# Reading a nanobody interface on a bacterial proteinase inhibitor, one substitution at a time

The target is the intracellular proteinase inhibitor from Bacillaceae, possibly one domain of it.

Target sequence: MLPLIFSCLFMFSSFSSMTGEILHYLNSGEEATLINETFRVMQVNGENGKYVVTGESRTKNGHFYYVVEDGHNELVSEKQVHTKAVFPSWSTFRLEVNIPERDLPENGAVILYLFERNKEGQIINGLPVKLETIQQS

Starting nanobody binder: EVQLVESGGGLVQTGDSLRLSCAASGSDLGIYIVAWFRQAPGKQRELVARVMGITLKDYADFAKVRFTISRDTAKQTVYLQMSSLRPEDTAVYYCAVADTLKVYWGQGTQVTVSS

Structures and binding outcomes alike are computed by a model, not measured in a laboratory. Residues are numbered sequentially along each chain shown.

## I54V/L101I

The first round changes two binder residues. Ile54, in CDR2, makes a backbone hydrogen bond to the target's Glu69 and lies against Gly71, His72 and Asn73. Leu101, in CDR3, has no steady contact with the target.

Variant I54V/L101I, scored against the target, shows a predicted gain in affinity. Both substitutions carry forward into the reference. Val54 keeps the backbone bond and the contacts with Gly71 and His72 but loses Asn73, while Ile101 still touches nothing steadily. These contacts don't explain the gain, and the two effects can't be separated.

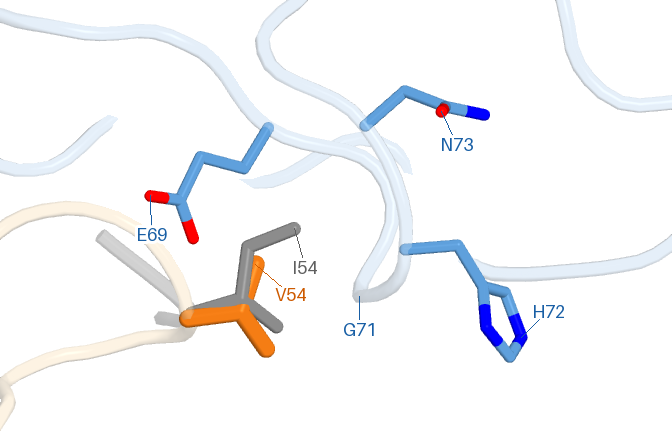
Close-up of I54V with the target's Glu69, Gly71, His72 and Asn73; the old side chain is gray, the new one orange and the target's residues blue. These views use one predicted model apiece and draw its polar contacts as dashes; the text counts only contacts that most of the models share.

## T55R/D58S

Both positions are in CDR2. Thr55 hydrogen-bonds to the target's Glu69 through its backbone and again through its side chain. Asp58 lies against the target's Gln122 and Ile123, and its side chain hydrogen-bonds to the backbone of Ile123.

The outcome of T55R/D58S for engagement of the target is a predicted loss, so the reference stands. Arg55 forms a salt bridge with the target's Glu74, but the bonds to Glu69 go. Ser58 makes only slight contact with Gln122 and Ile123, and the binder shifts on the surface. Serine's small size may leave position 58 short of contact.

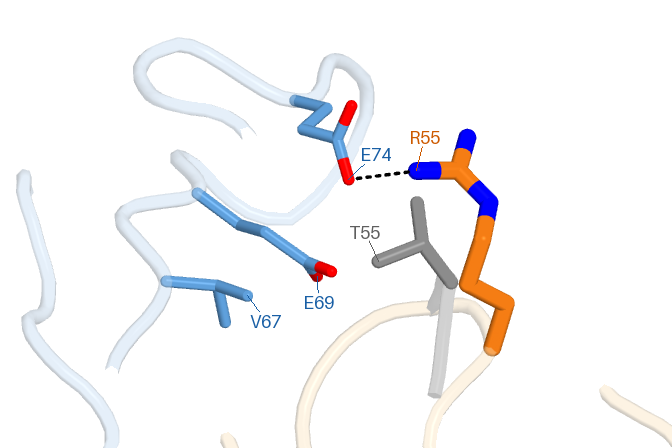
Close-up of T55R with the target's Val67, Glu69 and Glu74.

## R50Y/L56I/I101V

In CDR2, the side chain of Arg50 hydrogen-bonds to the backbone of the target's Ile123, and Leu56 sits among the target's Val67, Tyr113, Phe115 and Ile123. Ile101, in CDR3, has no steady partner.

Variant R50Y/L56I/I101V has a predicted target affinity far lower than the reference's. It is set aside. The model finds no placement of the complex it can trust, so there are no new contacts to interpret. Replacing Arg50 removes a positive charge and may cost the bond to Ile123, but three changes came together and none can be singled out.

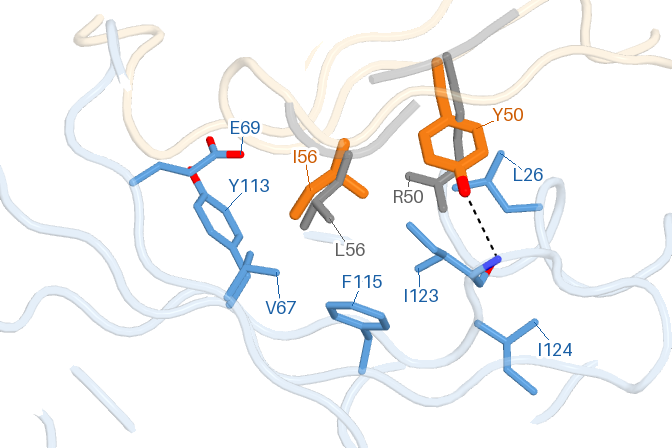
Close-up of L56I and R50Y with the target's Leu26, Val67, Glu69, Tyr113, Phe115, Ile123 and Ile124.

## I33F/T55R/D58F

T55R returns with new partners. Ile33, in CDR1, has no steady target contact in the reference. Thr55 still has its bonds to the target's Glu69, and Asp58 its contacts with Gln122 and Ile123.

Carrying I33F/T55R/D58F, the binder forms an interaction with the target that is predicted to be stronger than the reference's. All three substitutions carry forward. Phe33 now lies against the target's Ile22 and Pro128, and Phe58 against Gln122 and Ile124. Arg55 only grazes Glu69 and Glu74. The pose shifts, and Tyr59 gains a backbone hydrogen bond to Gln122. The likely benefit is the added nonpolar aromatic surface, though this round cannot divide the credit.

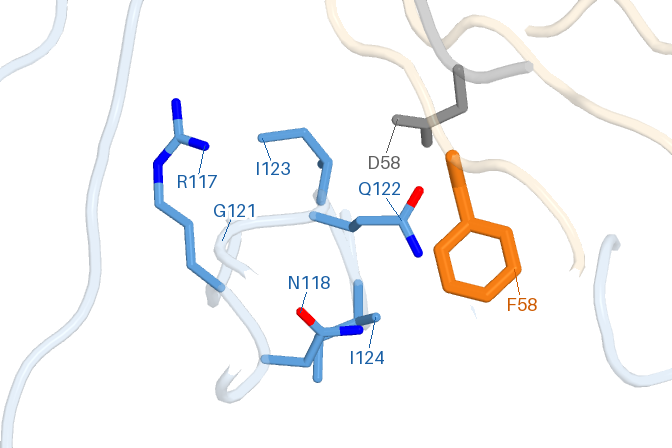
Close-up of D58F with the target's Arg117, Asn118, Gly121, Gln122, Ile123 and Ile124.

## I31F/M52L/F58S

Ile31, in CDR1, has no steady target contact. In CDR2, Met52 touches the target's Tyr113, Phe115 and Gly126, and Phe58 covers Gln122 and Ile124.

The I31F/M52L/F58S variant's predicted affinity for the target decreases sharply, and the reference stays. Phe31 still finds no steady contact, Leu52 loses Phe115, and Ser58 has only faint contact with Gln122 and Ile123. Trading a large aromatic ring for a small polar group at position 58 probably contributes, but the shares of the three changes are unknown.

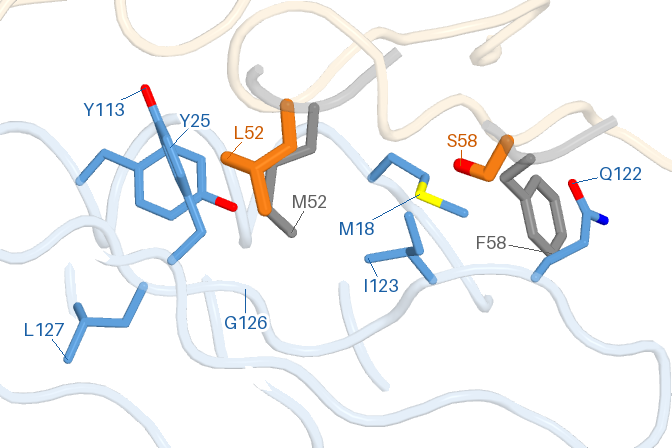
Close-up of M52L and F58S with the target's Met18, Tyr25, Tyr113, Gln122, Ile123, Gly126 and Leu127.

## Y32H/G53L/V103S

Tyr32, in CDR1, rests on the target's Ile111, Tyr113 and Pro128. Gly53, in CDR2, lightly meets Glu69 and Tyr113. Val103, in CDR3, has no steady contact.

The thing to know about Y32H/G53L/V103S is that it is predicted to weaken the interaction with the target severely. The reference is kept. No reliable pose emerges, so the new contacts are unknown. One plausible problem is bulk: glycine has no side chain, and leucine adds a sizeable one close to the target.

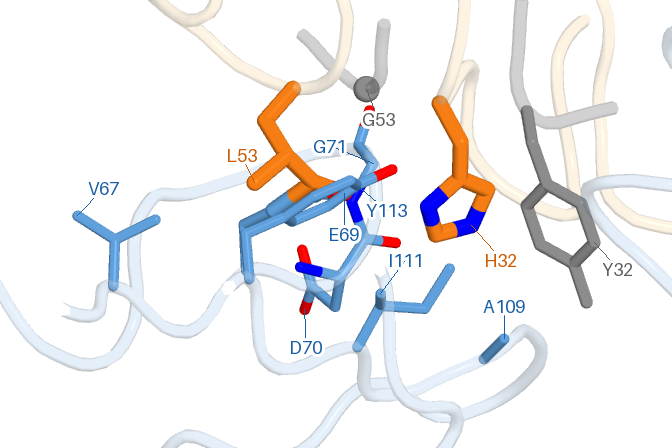
Close-up of Y32H and G53L with the target's Val67, Glu69, Asp70, Gly71, Ala109, Ile111 and Tyr113.

## M52L/T100G

Met52 again touches the target's Tyr113, Phe115 and Gly126. Thr100, in CDR3, has a marginal contact with Ile22.

Variant M52L/T100G, scored against the target, shows a predicted loss in affinity, and is not adopted. Leu52 keeps Tyr113 and Gly126 but again loses Phe115, Gly100 has no steady contact, and the pose shifts. Both residues give up a little contact, which may be enough to account for the result.

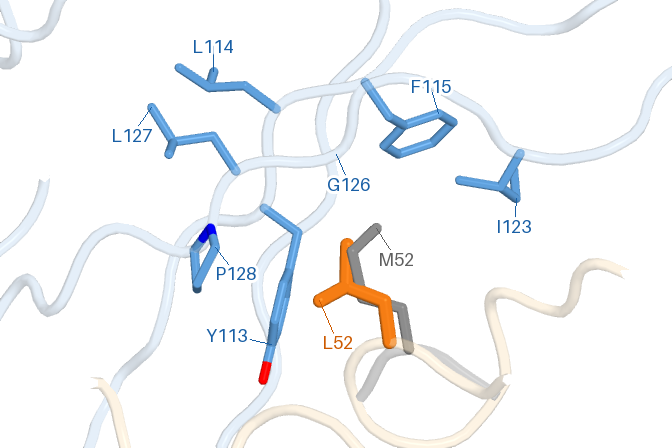
Close-up of M52L with the target's Tyr113, Leu114, Phe115, Ile123, Gly126, Leu127 and Pro128.

## R50F/R55G

This round removes two positive charges from CDR2. The side chain of Arg50 hydrogen-bonds to the backbone of the target's Ile123, while Arg55 lies loosely near Glu69 and Glu74.

The outcome of R50F/R55G for engagement of the target is a large predicted loss. The reference remains. Phe50 only brushes Met18 and Gly55 only brushes Ile123. The pose also moves, costing Tyr32 its contact with Pro128 and Phe58 its contact with Gln122. Phenylalanine's side chain cannot hydrogen-bond, so it cannot replace the bond Arg50 made, which may be part of the loss.

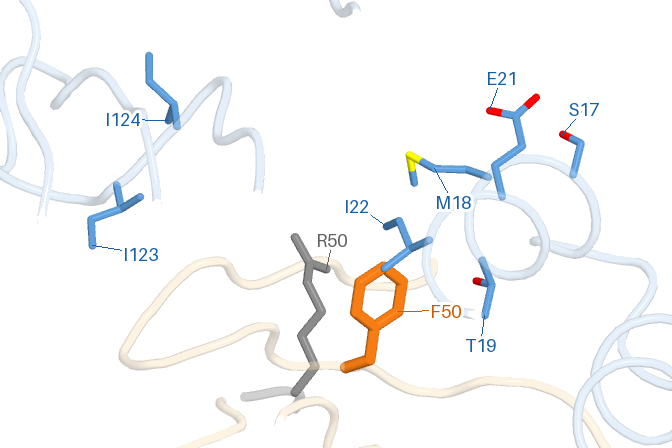
Close-up of R50F with the target's Ser17, Met18, Thr19, Glu21, Ile22, Ile123 and Ile124.

## G53L/A98I

G53L comes back with a different partner. Gly53 lightly meets the target's Glu69 and Tyr113, and Ala98, in CDR3, has no steady target contact.

Variant G53L/A98I has a predicted target affinity far lower than the reference's, so neither change is kept. Again the model cannot place the complex with confidence. Both substitutions enlarge a small residue, so crowding is a reasonable suspicion, but the missing pose leaves it untested.

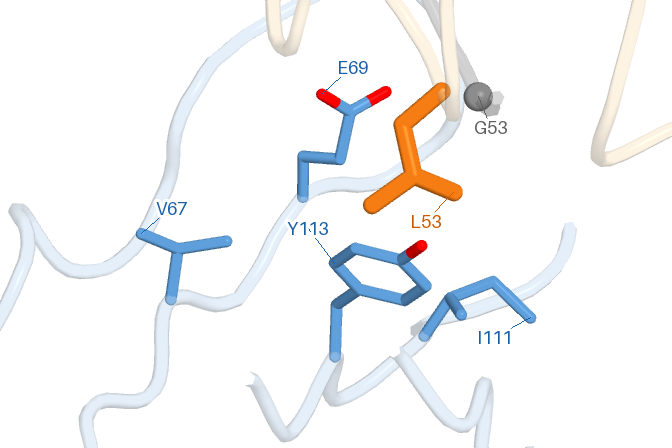
Close-up of G53L with the target's Val67, Glu69, Ile111 and Tyr113.

## R50K/F58Y/Y59M

All three positions are in CDR2. Arg50 bonds to the backbone of the target's Ile123, Phe58 covers Gln122 and Ile124, and Tyr59 hydrogen-bonds to Gln122 through its own backbone.

Carrying R50K/F58Y/Y59M, the binder forms an interaction with the target that is predicted to be weaker than the reference's. The reference holds. Lys50 keeps the positive charge but not the bond, making only loose contacts around Leu26, Ser28, Gly29 and Ile123. Tyr58 keeps Gln122 and loses Ile124, while Met59 retains the backbone bond. Charge alone seems not to replace arginine here, though the three changes are not separated.

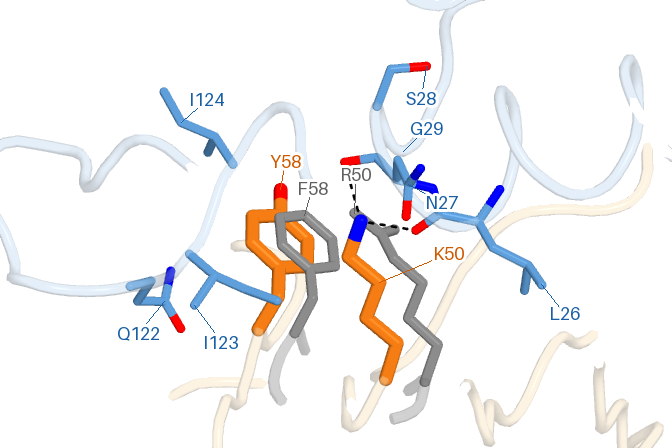
Close-up of R50K and F58Y with the target's Leu26, Asn27, Ser28, Gly29, Gln122, Ile123 and Ile124.

## Y32F/Y59F

Each substitution removes one hydroxyl group. Tyr32 rests on the target's Ile111, Tyr113 and Pro128, and Tyr59 makes its backbone bond to Gln122.

The Y32F/Y59F variant's predicted affinity for the target decreases, and the reference is unchanged. Yet Phe32 keeps all three neighbors and Phe59 keeps the backbone bond. The pose shifts somewhat, but the listed contacts don't explain the loss. The missing hydroxyls may matter in a way they don't show.

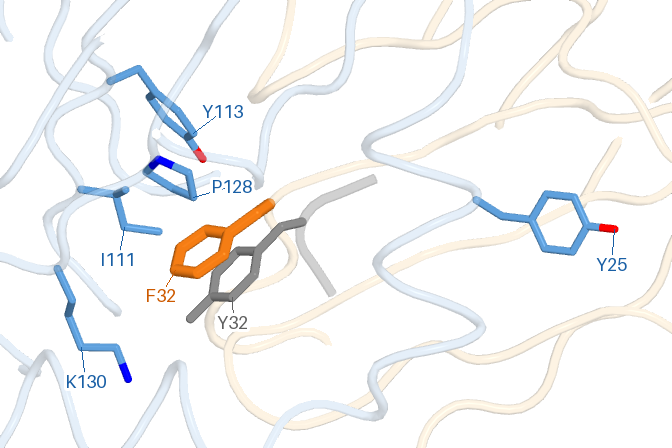
Close-up of Y32F with the target's Tyr25, Ile111, Tyr113, Pro128 and Lys130.

## L56A/V103I

Leu56, in CDR2, lies against the target's Tyr113, Phe115 and Ile123. Val103, in CDR3, has no steady contact.

The thing to know about L56A/V103I is that it is predicted to weaken the interaction with the target greatly, so it is dropped. No dependable pose is available. Alanine is much smaller than leucine and would probably fill less of this nonpolar patch, although V103I may also play a part.

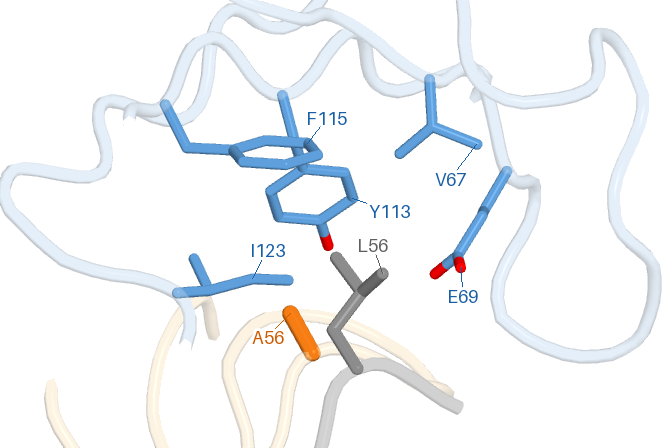
Close-up of L56A with the target's Val67, Glu69, Tyr113, Phe115 and Ile123.

## Y32E/F33L/G53F

Tyr32 sits on the target's Ile111, Tyr113 and Pro128, its CDR1 neighbor Phe33 on Ile22 and Pro128, and Gly53 lightly against Glu69 and Tyr113.

Variant Y32E/F33L/G53F, scored against the target, shows a large predicted loss in affinity. The reference stays. The model again gives no pose to rely on. Glutamate would put a negative charge in a mostly nonpolar setting, a likely handicap, but the other two changes could be just as costly.

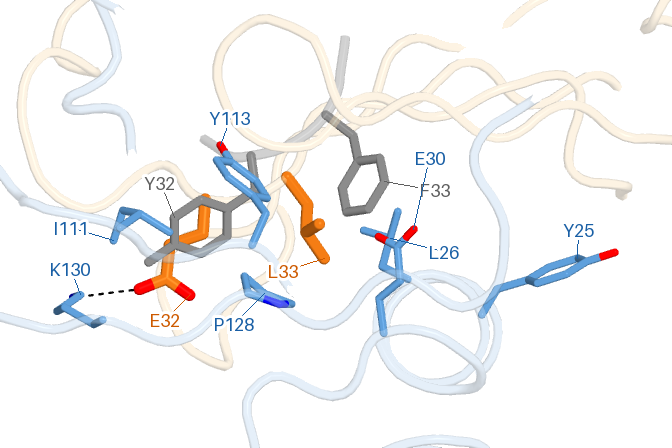
Close-up of F33L and Y32E with the target's Tyr25, Leu26, Glu30, Ile111, Tyr113, Pro128 and Lys130.

## F33P/M52L

Phe33 lies against the target's Ile22 and Pro128, and Met52 against Tyr113, Phe115 and Gly126.

The outcome of F33P/M52L for engagement of the target is a large predicted loss, and neither change is adopted. Pro33 keeps Pro128 but loses Ile22. Leu52 gives up Phe115 and picks up Pro128. As the pose moves, Tyr32 loses Ile111 and Val54 loses its side-chain packing on Glu69. Proline's smaller nonpolar surface is a likely factor.

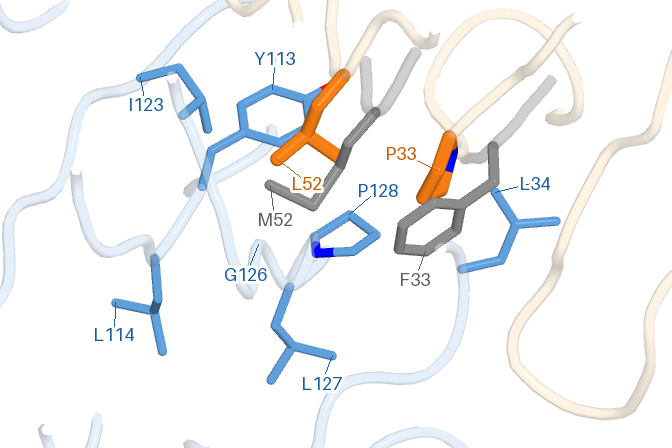
Close-up of M52L and F33P with the target's Leu34, Tyr113, Leu114, Ile123, Gly126, Leu127 and Pro128.

## V34A/G53S

Val34, in CDR1, has no steady target contact. Gly53 has its light contact with the target's Glu69 and Tyr113.

Variant V34A/G53S has a predicted target affinity far lower than the reference's, and the reference carries through. There is no trustworthy pose to examine. Even serine's small side chain may be unwelcome at position 53, but V34A could equally be responsible.

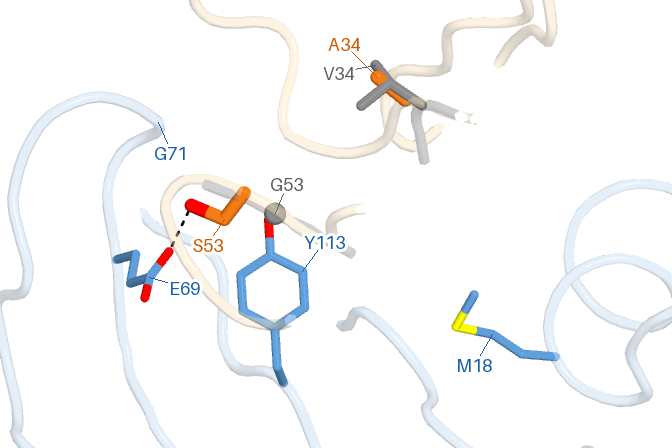
Close-up of G53S and V34A with the target's Met18, Glu69, Gly71 and Tyr113.

## The final design

The best predicted design is the starting nanobody with I33F/I54V/T55R/D58F/L101I, and its computed affinity is far higher than the start's.

Final binder: EVQLVESGGGLVQTGDSLRLSCAASGSDLGIYFVAWFRQAPGKQRELVARVMGVRLKFYADFAKVRFTISRDTAKQTVYLQMSSLRPEDTAVYYCAVADTIKVYWGQGTQVTVSS

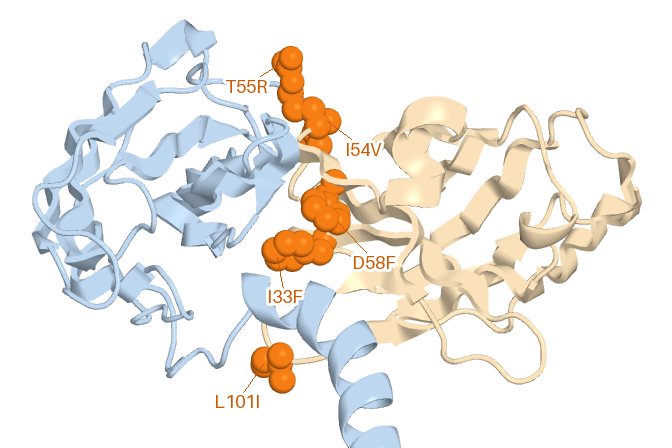
The whole final complex, with the target pale blue, the binder pale orange and the side chains that differ from the start shown as orange spheres.

## What this target wants from a binder

The predictions favor a largely nonpolar surface from CDR1 and CDR2, anchored by a few hydrogen bonds. Tyr32 and Phe33 cover the target's Ile22, Ile111, Tyr113 and Pro128. Position 32 favors tyrosine: histidine, phenylalanine and glutamate all appear in losing rounds. Position 33 favors a large aromatic, with leucine and proline both in weaker combinations.

In CDR2, Met52 and Leu56 meet Tyr113 and Phe115. Leucine at 52 loses Phe115 in every round that tries it, and isoleucine or alanine at 56 fares badly in company. Phe58 suits Gln122 and Ile124, while serine there loses contact against either reference. Arg50 is best left alone, since tyrosine, phenylalanine and lysine all accompany losses. Backbone bonds from Val54 to Glu69, Lys57 to Ile123 and Tyr59 to Gln122 help hold the loop in place.

The predictions advise against any side chain at Gly53, where leucine, phenylalanine and serine all sit in heavily losing variants. Arg55 is less certain: it appears in both a losing and a winning combination. On the framework, Lys64 pairs with the target's Glu120, but Asp61 places a like charge near it. Because every round changed several residues at once, these are preferences to test one by one, not settled rules.